Student: How does a binder grip a small oily patch surrounded by acidic side chains that are comfortable in water? That is the problem at this site on the isopropylmalate isomerase large subunit from Lentisphaera.

The target, possibly one domain of the protein, is: MTINFNGKAMSFDSALSIAELLAYVEVDSQRMGIALCLNLEVLPKETWDNTLLSDQDRIDLVVAAPGG

The starting nanobody is: QVQLQESGGGLVQAGGSLRLSCAASRSLSSFLLFNWYRQPPGMQRELVATIFKSGATAYADSVKGRFTISRDRARNTVYLQMNSLKPEDTGVYYCNAVEKRPGTFIFDHYWGQGTQVTVSS

Predicted complex (target, then binder):
């Protein structure tokens, strides 16, 4: 499985959840204004634990200004 | 709170094999993923392999095909099987566990003390 995370290709031998990906890339969720898009659609945080990634998925993580 | 203890390091000749172990003080199911990192002499620590709670794995390009990360949930232990070892694989190997706090996306990291691996030519 290969995904695109913020423009960077990443490969795994099987499916991951969004939460697993965020732990892997060490996202600091204490930062305010973190938003996540899956294939150009915003994913609400409450869905991140249960959303599985598929091959060729595009994930964009946007970090808001320093108040985050 | 959480203790990780690495073992299995040592001196080995190039082409040889070692298996590293990382014993956790809690059930492996408590963690979202485990990493093996290594720190070569005089260099920055680098990620080597990851095993996720789901069972998925990822490897650094430099070790693909030679190293295998695995786990034994009954023994609360994560392993790194290192085959076809090269002098470039020399370094201190660290186990790292990542836990997600319930109801949040705050990730806590736990580290072992490291185990030395030395590969002679």
């Amino acid at each position: 499985m290969t995904i695109n995370f913020n423009g960077k290709a990443m490969s795994f031998d099987s499916a991951l959840s969004i939460a697993e990906l965020l732990a892997y890339v060490e996202v600091d969720s204490q930062r305010m204004g973190i938003a996540l898009c899956l294939n150009l659609e915003v994913l609400p945080k409450e869905t991140w634990d249960n959303t599985l990634l598929s091959d060729q998925d595009r994930i964009d993580l946007v970090v808001a200004a320093p108040g985050g | 709170q959480v203790q990780l203890q690495e073992s299995g390091g040592g001196l080995v000749q190039a082409g040889g094999s070692l298996r590293l172990s990382c014993a956790a003080s809690r059930s492996l199911s408590s963690f979202l993923l485990f990493n093996w990192y290594r720190q070569p002499p005089g260099m920055q620590r680098e990620l080597v392999a990851t095993i996720f709670k789901s069972g998925a794995t990822a490897y650094a390009d430099s070790v693909k095909g030679r190293f295998t990360i695995s786990r034994d949930r009954a023994r609360n232990t994560v392993y790194l099987q290192m085959n076809s070892l090269k002098p470039e694989d020399t370094g201190v190997y660290y186990c790292n566990a990542v836990e997600k706090r319930p109801g949040t996306f705050i990730f806590d990291h736990y580290w072992g003390q490291g185990t030395q691996v030395t590969v002679s030519s």

Tutor: It has to cover nonpolar surface while replacing the water that polar groups lose. Every structure and every shift in binding here comes from computation, not measurement. Residues are numbered sequentially along each chain, not by an antibody scheme. Substitutions are always in the binder and build on the running best, initially the starting design.

Student: The first round changes His109 to Gln in CDR3, where the histidine rests against target Glu26. What is the expected effect on binding?

Tutor: Essentially none is expected, so His109 stays. Glutamine only grazes Glu26, and binder Leu32 loses touch with target Glu20, suggesting that neither contact matters much.

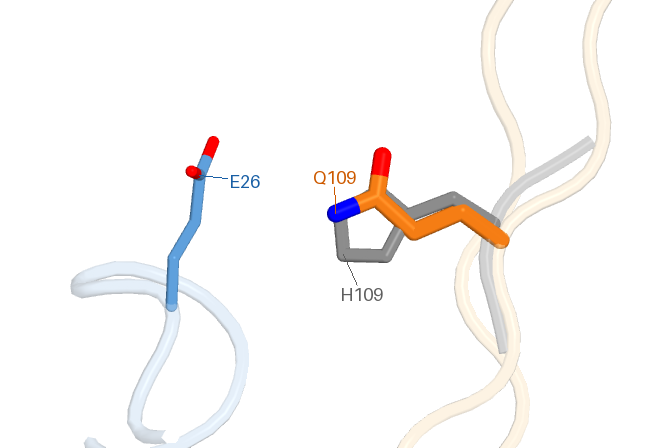
His109 to Gln beside target Glu26, with the old side chain gray, the new one orange and target residues blue. Throughout, dashed lines are the polar contacts of just the one model drawn; only those that persist from model to model count as bonds in the text.

Student: Ala58 in CDR2 sits against target Phe12 and Tyr24. What happens to affinity with Ala58 to Arg?

Tutor: Predicted affinity falls sharply, and no reliable binding arrangement emerges. A long, charged side chain probably cannot fit where a methyl group meets two aromatic rings.

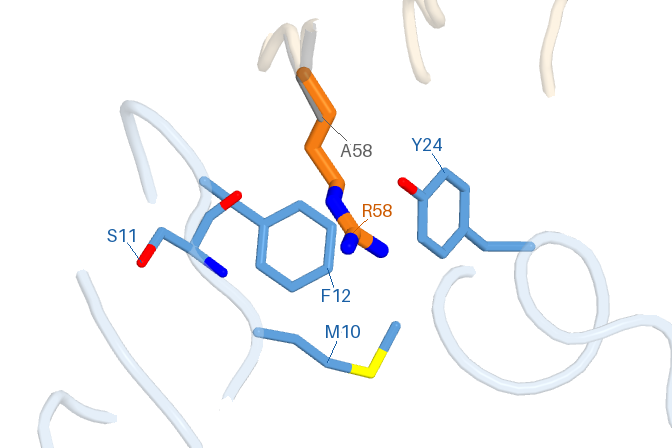
Ala58 to Arg, laid onto the earlier pose, with target Met10, Ser11, Phe12 and Tyr24.

Student: Also in CDR2, Thr50 touches target Tyr24, and Thr57 hydrogen-bonds to target Asp13. True or false: Thr50 to Lys with Thr57 to Lys strengthens binding.

Tutor: False; modelled binding gets much weaker, and the binder's placement is uncertain. Burying a charge against Tyr24 could be costly, but the two substitutions cannot be judged separately.

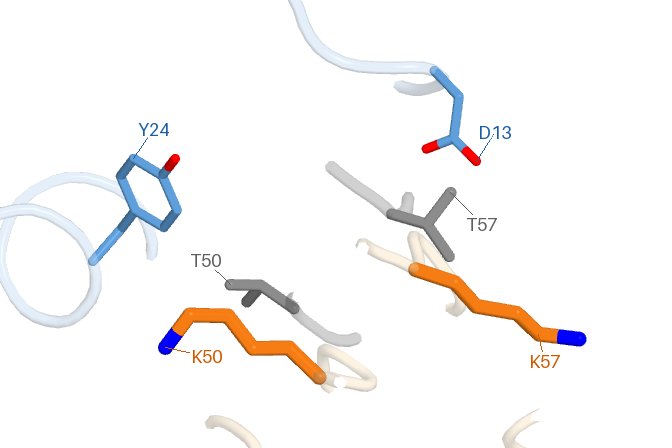
Thr50 to Lys and Thr57 to Lys, with target Asp13 and Tyr24.

Student: Does Thr50 to Leu alone, at that Tyr24 contact, raise, lower or preserve binding?

Tutor: It greatly lowers predicted binding, leaving no trustworthy contacts to inspect. Leucine is uncharged, so the trouble may be a lack of room.

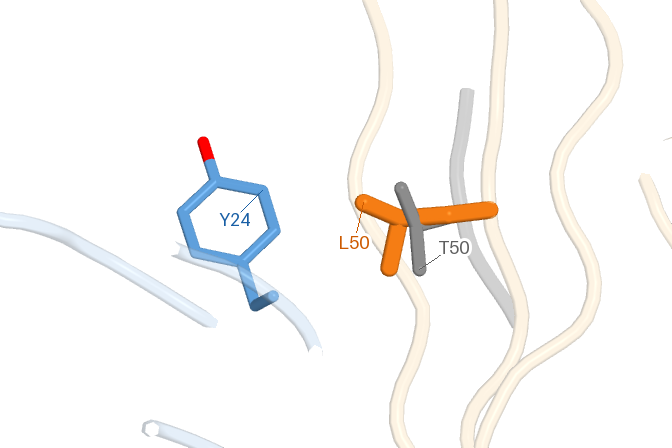
Thr50 to Leu beside target Tyr24.

Student: Phe52 in CDR2 touches target Phe12, Leu16, Glu20 and Tyr24. Lys100 in CDR3 touches target Ala19 and forms a salt bridge with Asp49. Is Phe52 to His with Lys100 to Tyr an improvement or a liability?

Tutor: A serious liability in the prediction, with no dependable complex. The pair makes a nonpolar contact more polar and removes a positive charge, and either could hurt.

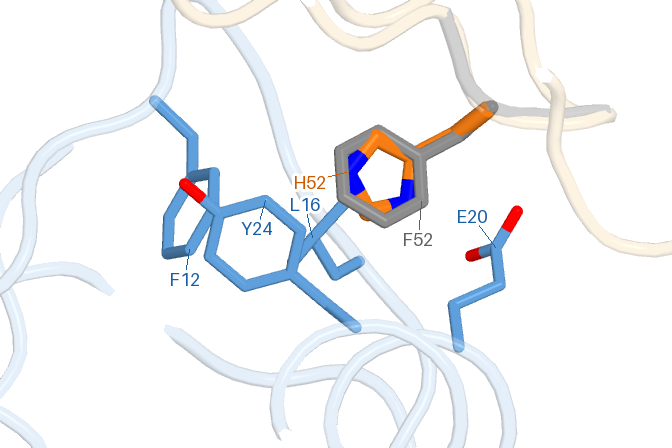
Phe52 to His, laid onto the earlier pose, with target Phe12, Leu16, Glu20 and Tyr24.

Student: What should I expect from Thr50 to Phe, which puts a ring where threonine meets target Tyr24?

Tutor: Expect greatly diminished binding, again without a settled pose. Lysine, leucine and phenylalanine differ chemically but are all larger than threonine, which points to a tight space.

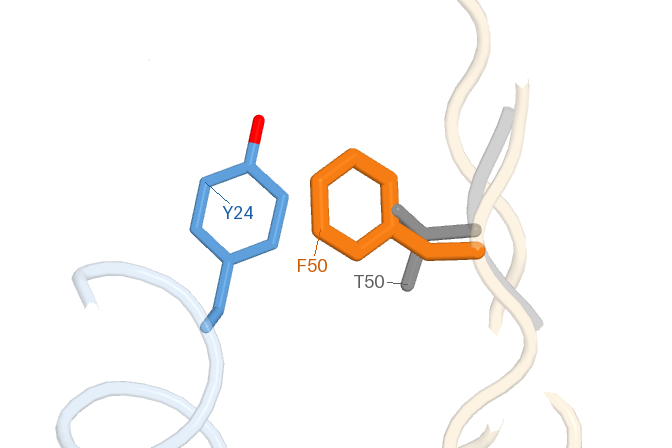
Thr50 to Phe beside target Tyr24.

Student: Phe105 in CDR3 lies against target Ala19, Lys45, Trp48 and Asp49, with a backbone hydrogen bond to Ser29. How does affinity respond to Phe105 to Tyr, together with Phe52 to Leu beside the target's aromatic rings?

Tutor: Computed affinity falls. Leu52 keeps target Phe12, Leu16 and Glu20 but loses Tyr24. Tyr105 touches target Ala19, Leu22 and Trp48 and hydrogen-bonds to Asp49, giving up Lys45 and Ser29. Either rearrangement might be responsible.

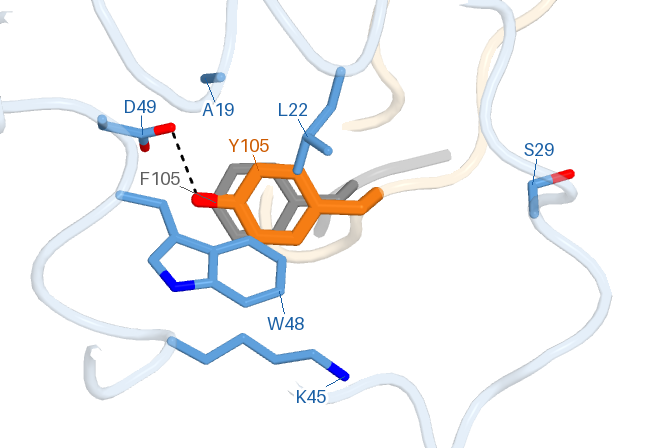
Phe105 to Tyr, with target Ala19, Leu22, Ser29, Lys45, Trp48 and Asp49.

Student: Ala56 in CDR2 touches target Ser14, and Lys100 pairs with target Asp49. True or false: Ala56 to Ile with Lys100 to Val strengthens binding.

Tutor: False; predicted binding is far weaker, and the binder finds no convincing position. Crowding at position 56 and loss of the salt bridge are both plausible causes.

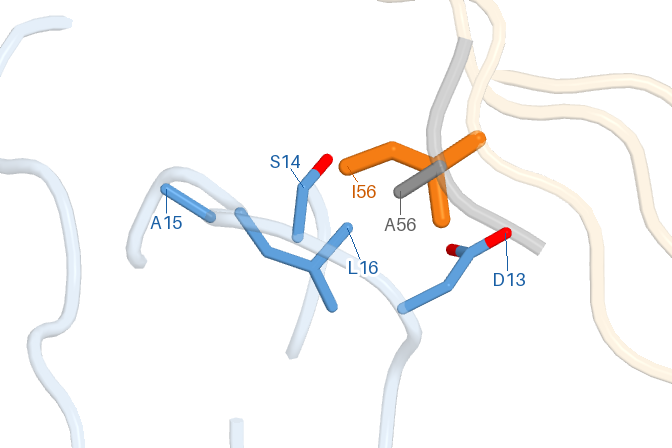
Ala56 to Ile, with target Asp13, Ser14, Ala15 and Leu16.

Student: Phe52 to Val removes the ring that touches target Phe12, Leu16, Glu20 and Tyr24. Is binding raised, lowered or preserved?

Tutor: It is predicted to rise, and this becomes the running best. Val52 keeps only Leu16 and Glu20. Binder Lys53 gains a backbone hydrogen bond to target Glu20, while Ala56 leaves target Ser14. A compact, beta-branched residue may let the loop settle better around Glu20. Histidine and leucine came with other substitutions, so they offer no clean comparison.

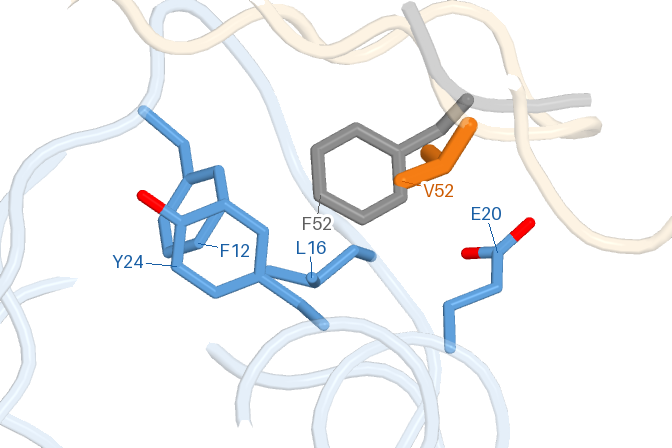
Phe52 to Val, with target Phe12, Leu16, Glu20 and Tyr24.

Student: Thr57 holds target Asp13 through backbone and side-chain hydrogen bonds. Does Thr57 to Arg improve binding, or is it a liability?

Tutor: It improves modelled binding and is carried forward with Val52. Arginine keeps the backbone bonds, lies along Asp13 and forms a salt bridge with it, while binder Ala56 gains contact with target Phe12. Adding a complementary charge to an intact backbone pairing probably explains the gain.

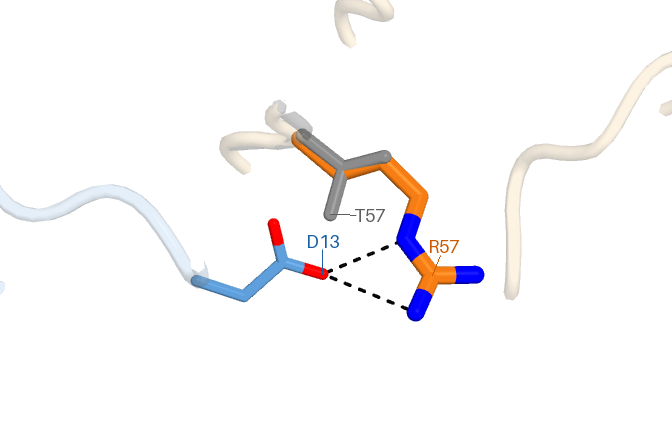
Thr57 to Arg beside target Asp13.

Student: Leu32 in CDR1 touches Ala19, Glu20 and Ala23 on a target helix, whereas Glu99 in CDR3 has no lasting target contact. What effect is expected from Leu32 to Val with Glu99 to Arg?

Tutor: They are expected to enhance binding, and both join the running best. Val52 keeps Glu20 and Ala23, and Arg99 finds no steady partner. Binder Lys100 picks up contact with target Ala19, while binder Ser54 loses a hydrogen bond to the target's Ala15 backbone. These contacts don't clearly explain the gain. The charge reversal may suit an acidic target, but neither substitution is isolated.

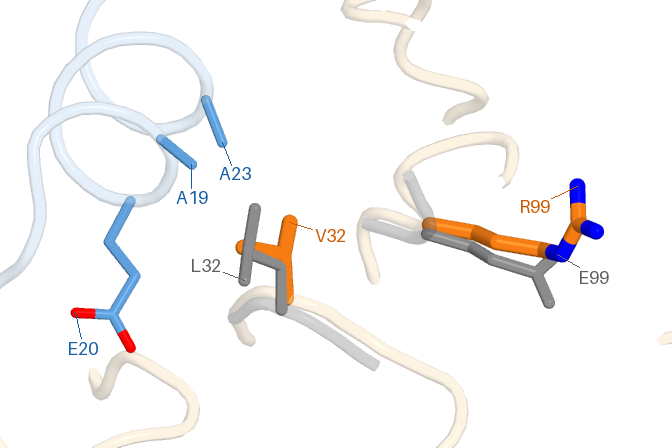
Leu32 to Val and Glu99 to Arg, with target Ala19, Glu20 and Ala23.

Student: Arg57 now has its salt bridge to target Asp13. Where does affinity go with Arg57 to Leu?

Tutor: Predicted affinity falls. Leucine keeps the backbone bonds and still touches Asp13, but cannot pair with its charge. Three neighboring contacts also go: Val52 with target Leu16, Lys53 with target Glu20, and Ala56 with target Phe12. The salt bridge may help seat the whole loop.

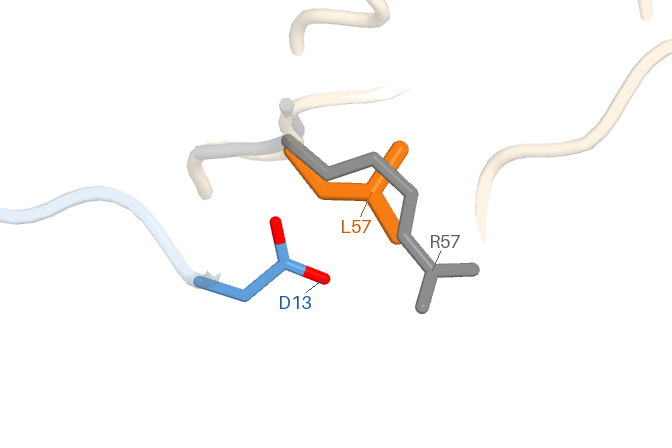
Arg57 to Leu beside target Asp13.

Student: In CDR2, Ser54 makes backbone and side-chain hydrogen bonds to target Glu20, and Gly55 just brushes target Asp13 and Ser14. True or false: Ser54 to Asn with Gly55 to Leu strengthens binding.

Tutor: False; computed binding weakens greatly. Asn54 bonds to Glu20 but loses the backbone bond, Leu55 adds no real contact, and the same three neighboring contacts disappear. This turn may need small residues to hold its shape.

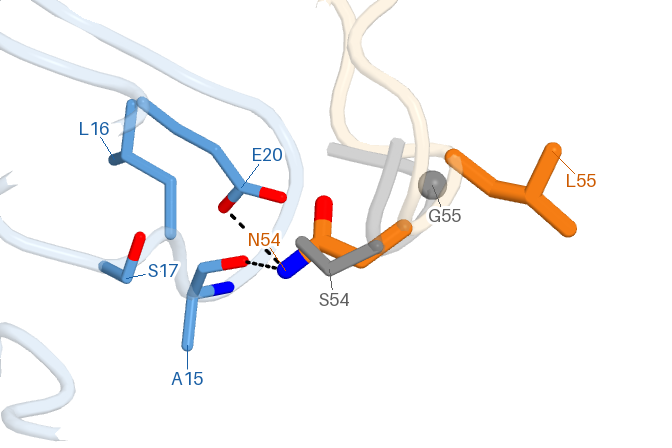
Ser54 to Asn and Gly55 to Leu, with target Ala15, Leu16, Ser17 and Glu20.

Student: Suppose Ser54 to Asn comes with Lys100 to Tyr, changing the partners of target Glu20 and Asp49. Does that raise, lower or preserve binding?

Tutor: It lowers predicted binding steeply. Asn54 bonds to target Glu20 and the Ala15 backbone. Tyr100 touches target Ala19 and hydrogen-bonds to Asp49, which also gains a bond from binder Gly103. However, the salt bridge goes, as do the backbone bonds from binder positions 53 and 54 to Glu20. The new bonds apparently cannot repay those losses.

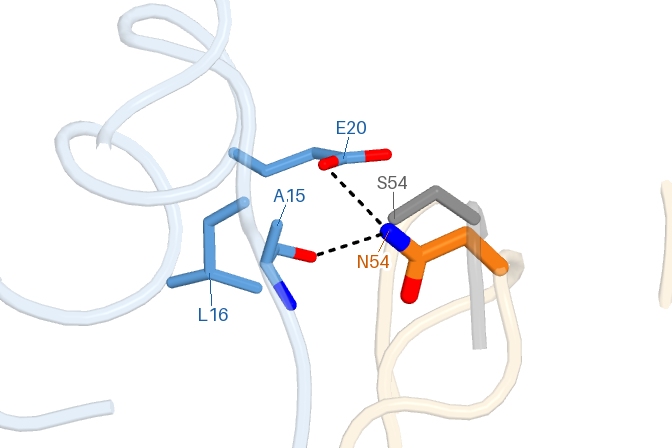
Ser54 to Asn, with target Ala15, Leu16 and Glu20.

Student: Is Phe105 to Asp a help or a liability, at the ring's contact with target Ala19, Lys45, Trp48 and Asp49?

Tutor: It is a major predicted liability. Asp105 reaches only target Ser29, and binder Lys100 loses target Ala19. The likely cost is uncovering the nonpolar surface around Trp48 while bringing negative charge to an acidic region.

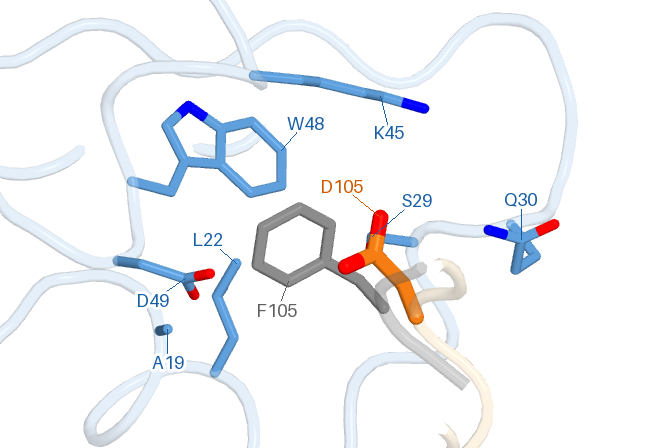
Phe105 to Asp, with target Ala19, Leu22, Ser29, Gln30, Lys45, Trp48 and Asp49.

Student: Val32 touches target Glu20 and Ala23. What do you expect from Val32 to Ile, with Phe105 to Tyr at the target's Trp48 patch?

Tutor: No appreciable effect is expected, so the running best stands. Ile32 adds target Ala19. Tyr105 keeps target Ala19, Lys45 and Trp48, and hydrogen-bonds to Asp49 instead of Ser29. Both conservative changes seem tolerated, although opposing effects could cancel.

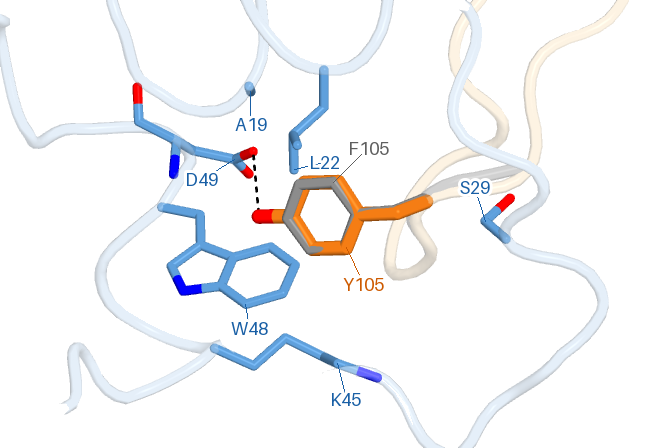
Phe105 to Tyr, with target Ala19, Leu22, Ser29, Lys45, Trp48 and Asp49.

Student: What happens to affinity with Arg57 to Lys, at the salt bridge to target Asp13, plus Phe105 to Trp, against target Trp48 and its neighbors?

Tutor: Modelled affinity falls. Lys57 keeps the same kinds of contact as arginine, and Trp105 trades target Lys45 for Leu22. Binder Val52 loses target Leu16, and Lys100 loses both target Ala19 and its bridge to Asp49. The larger ring may displace Lys100, though the change at 57 could contribute.

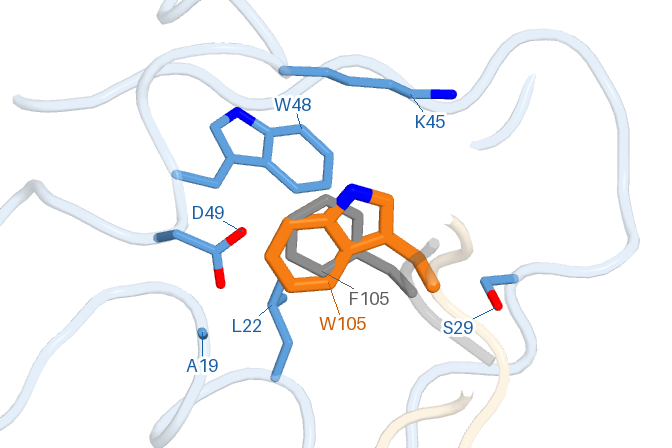
Phe105 to Trp, with target Ala19, Leu22, Ser29, Lys45, Trp48 and Asp49.

Student: Leu33 in CDR1 covers target Ala23 and Tyr24, and Ala56 touches target Phe12. True or false: Leu33 to Ala with Ala56 to Thr strengthens binding.

Tutor: False; predicted binding gets weaker. Thr56 touches target Phe12, Ser14, Ala15 and Leu16 and bonds to the Ala15 backbone, but Ala33 hardly reaches Ala23, and binder Val52 loses Leu16. Lost coverage of the helix may outweigh the added loop contacts.

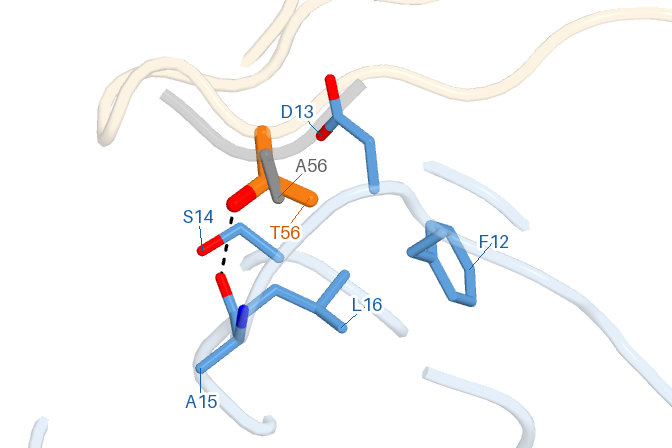
Ala56 to Thr, with target Phe12, Asp13, Ser14, Ala15 and Leu16.

Student: Which design is best overall?

Tutor: The one carrying Leu32 to Val, Phe52 to Val, Thr57 to Arg and Glu99 to Arg. It is predicted to bind far better than the start, with a confidently modelled interface.

Its sequence is: QVQLQESGGGLVQAGGSLRLSCAASRSLSSFVLFNWYRQPPGMQRELVATIVKSGARAYADSVKGRFTISRDRARNTVYLQMNSLKPEDTGVYYCNAVRKRPGTFIFDHYWGQGTQVTVSS

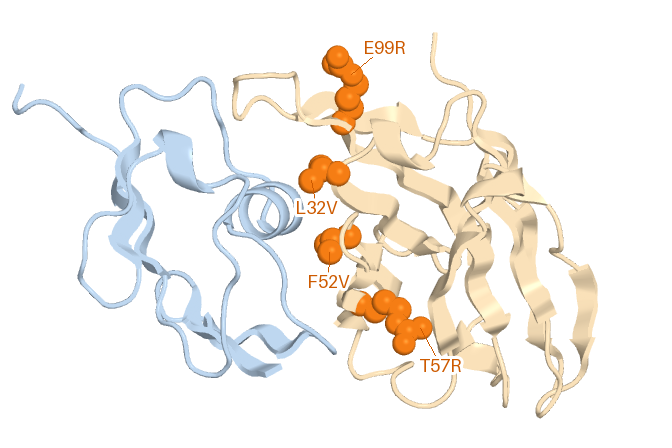
The final complex, target pale blue and binder pale orange, with side chains that differ from the start as orange spheres.

Student: So what does this target want from a binder?

Tutor: The predictions favor closely fitting residues over the nonpolar center. Small Thr50 and Ala58 meet target Tyr24, and compact Val52 meets target Leu16. Val32, Leu33, Leu47 and Phe107 cover the target helix, although the last two are untested. Position 105 suits an aromatic ring against target Trp48, either phenylalanine or perhaps tyrosine.

Around the acidic rim, they favor Arg57 at target Asp13, Lys100 at target Asp49, and Ser54 with the Lys53 backbone at target Glu20, though Ser54 and Lys100 change only in paired substitutions. They disfavor bulk at positions 50 and 58, enlarging 54 and 55 together, an acid at 105, and giving up salt bridges or backbone hydrogen bonds merely to add contacts.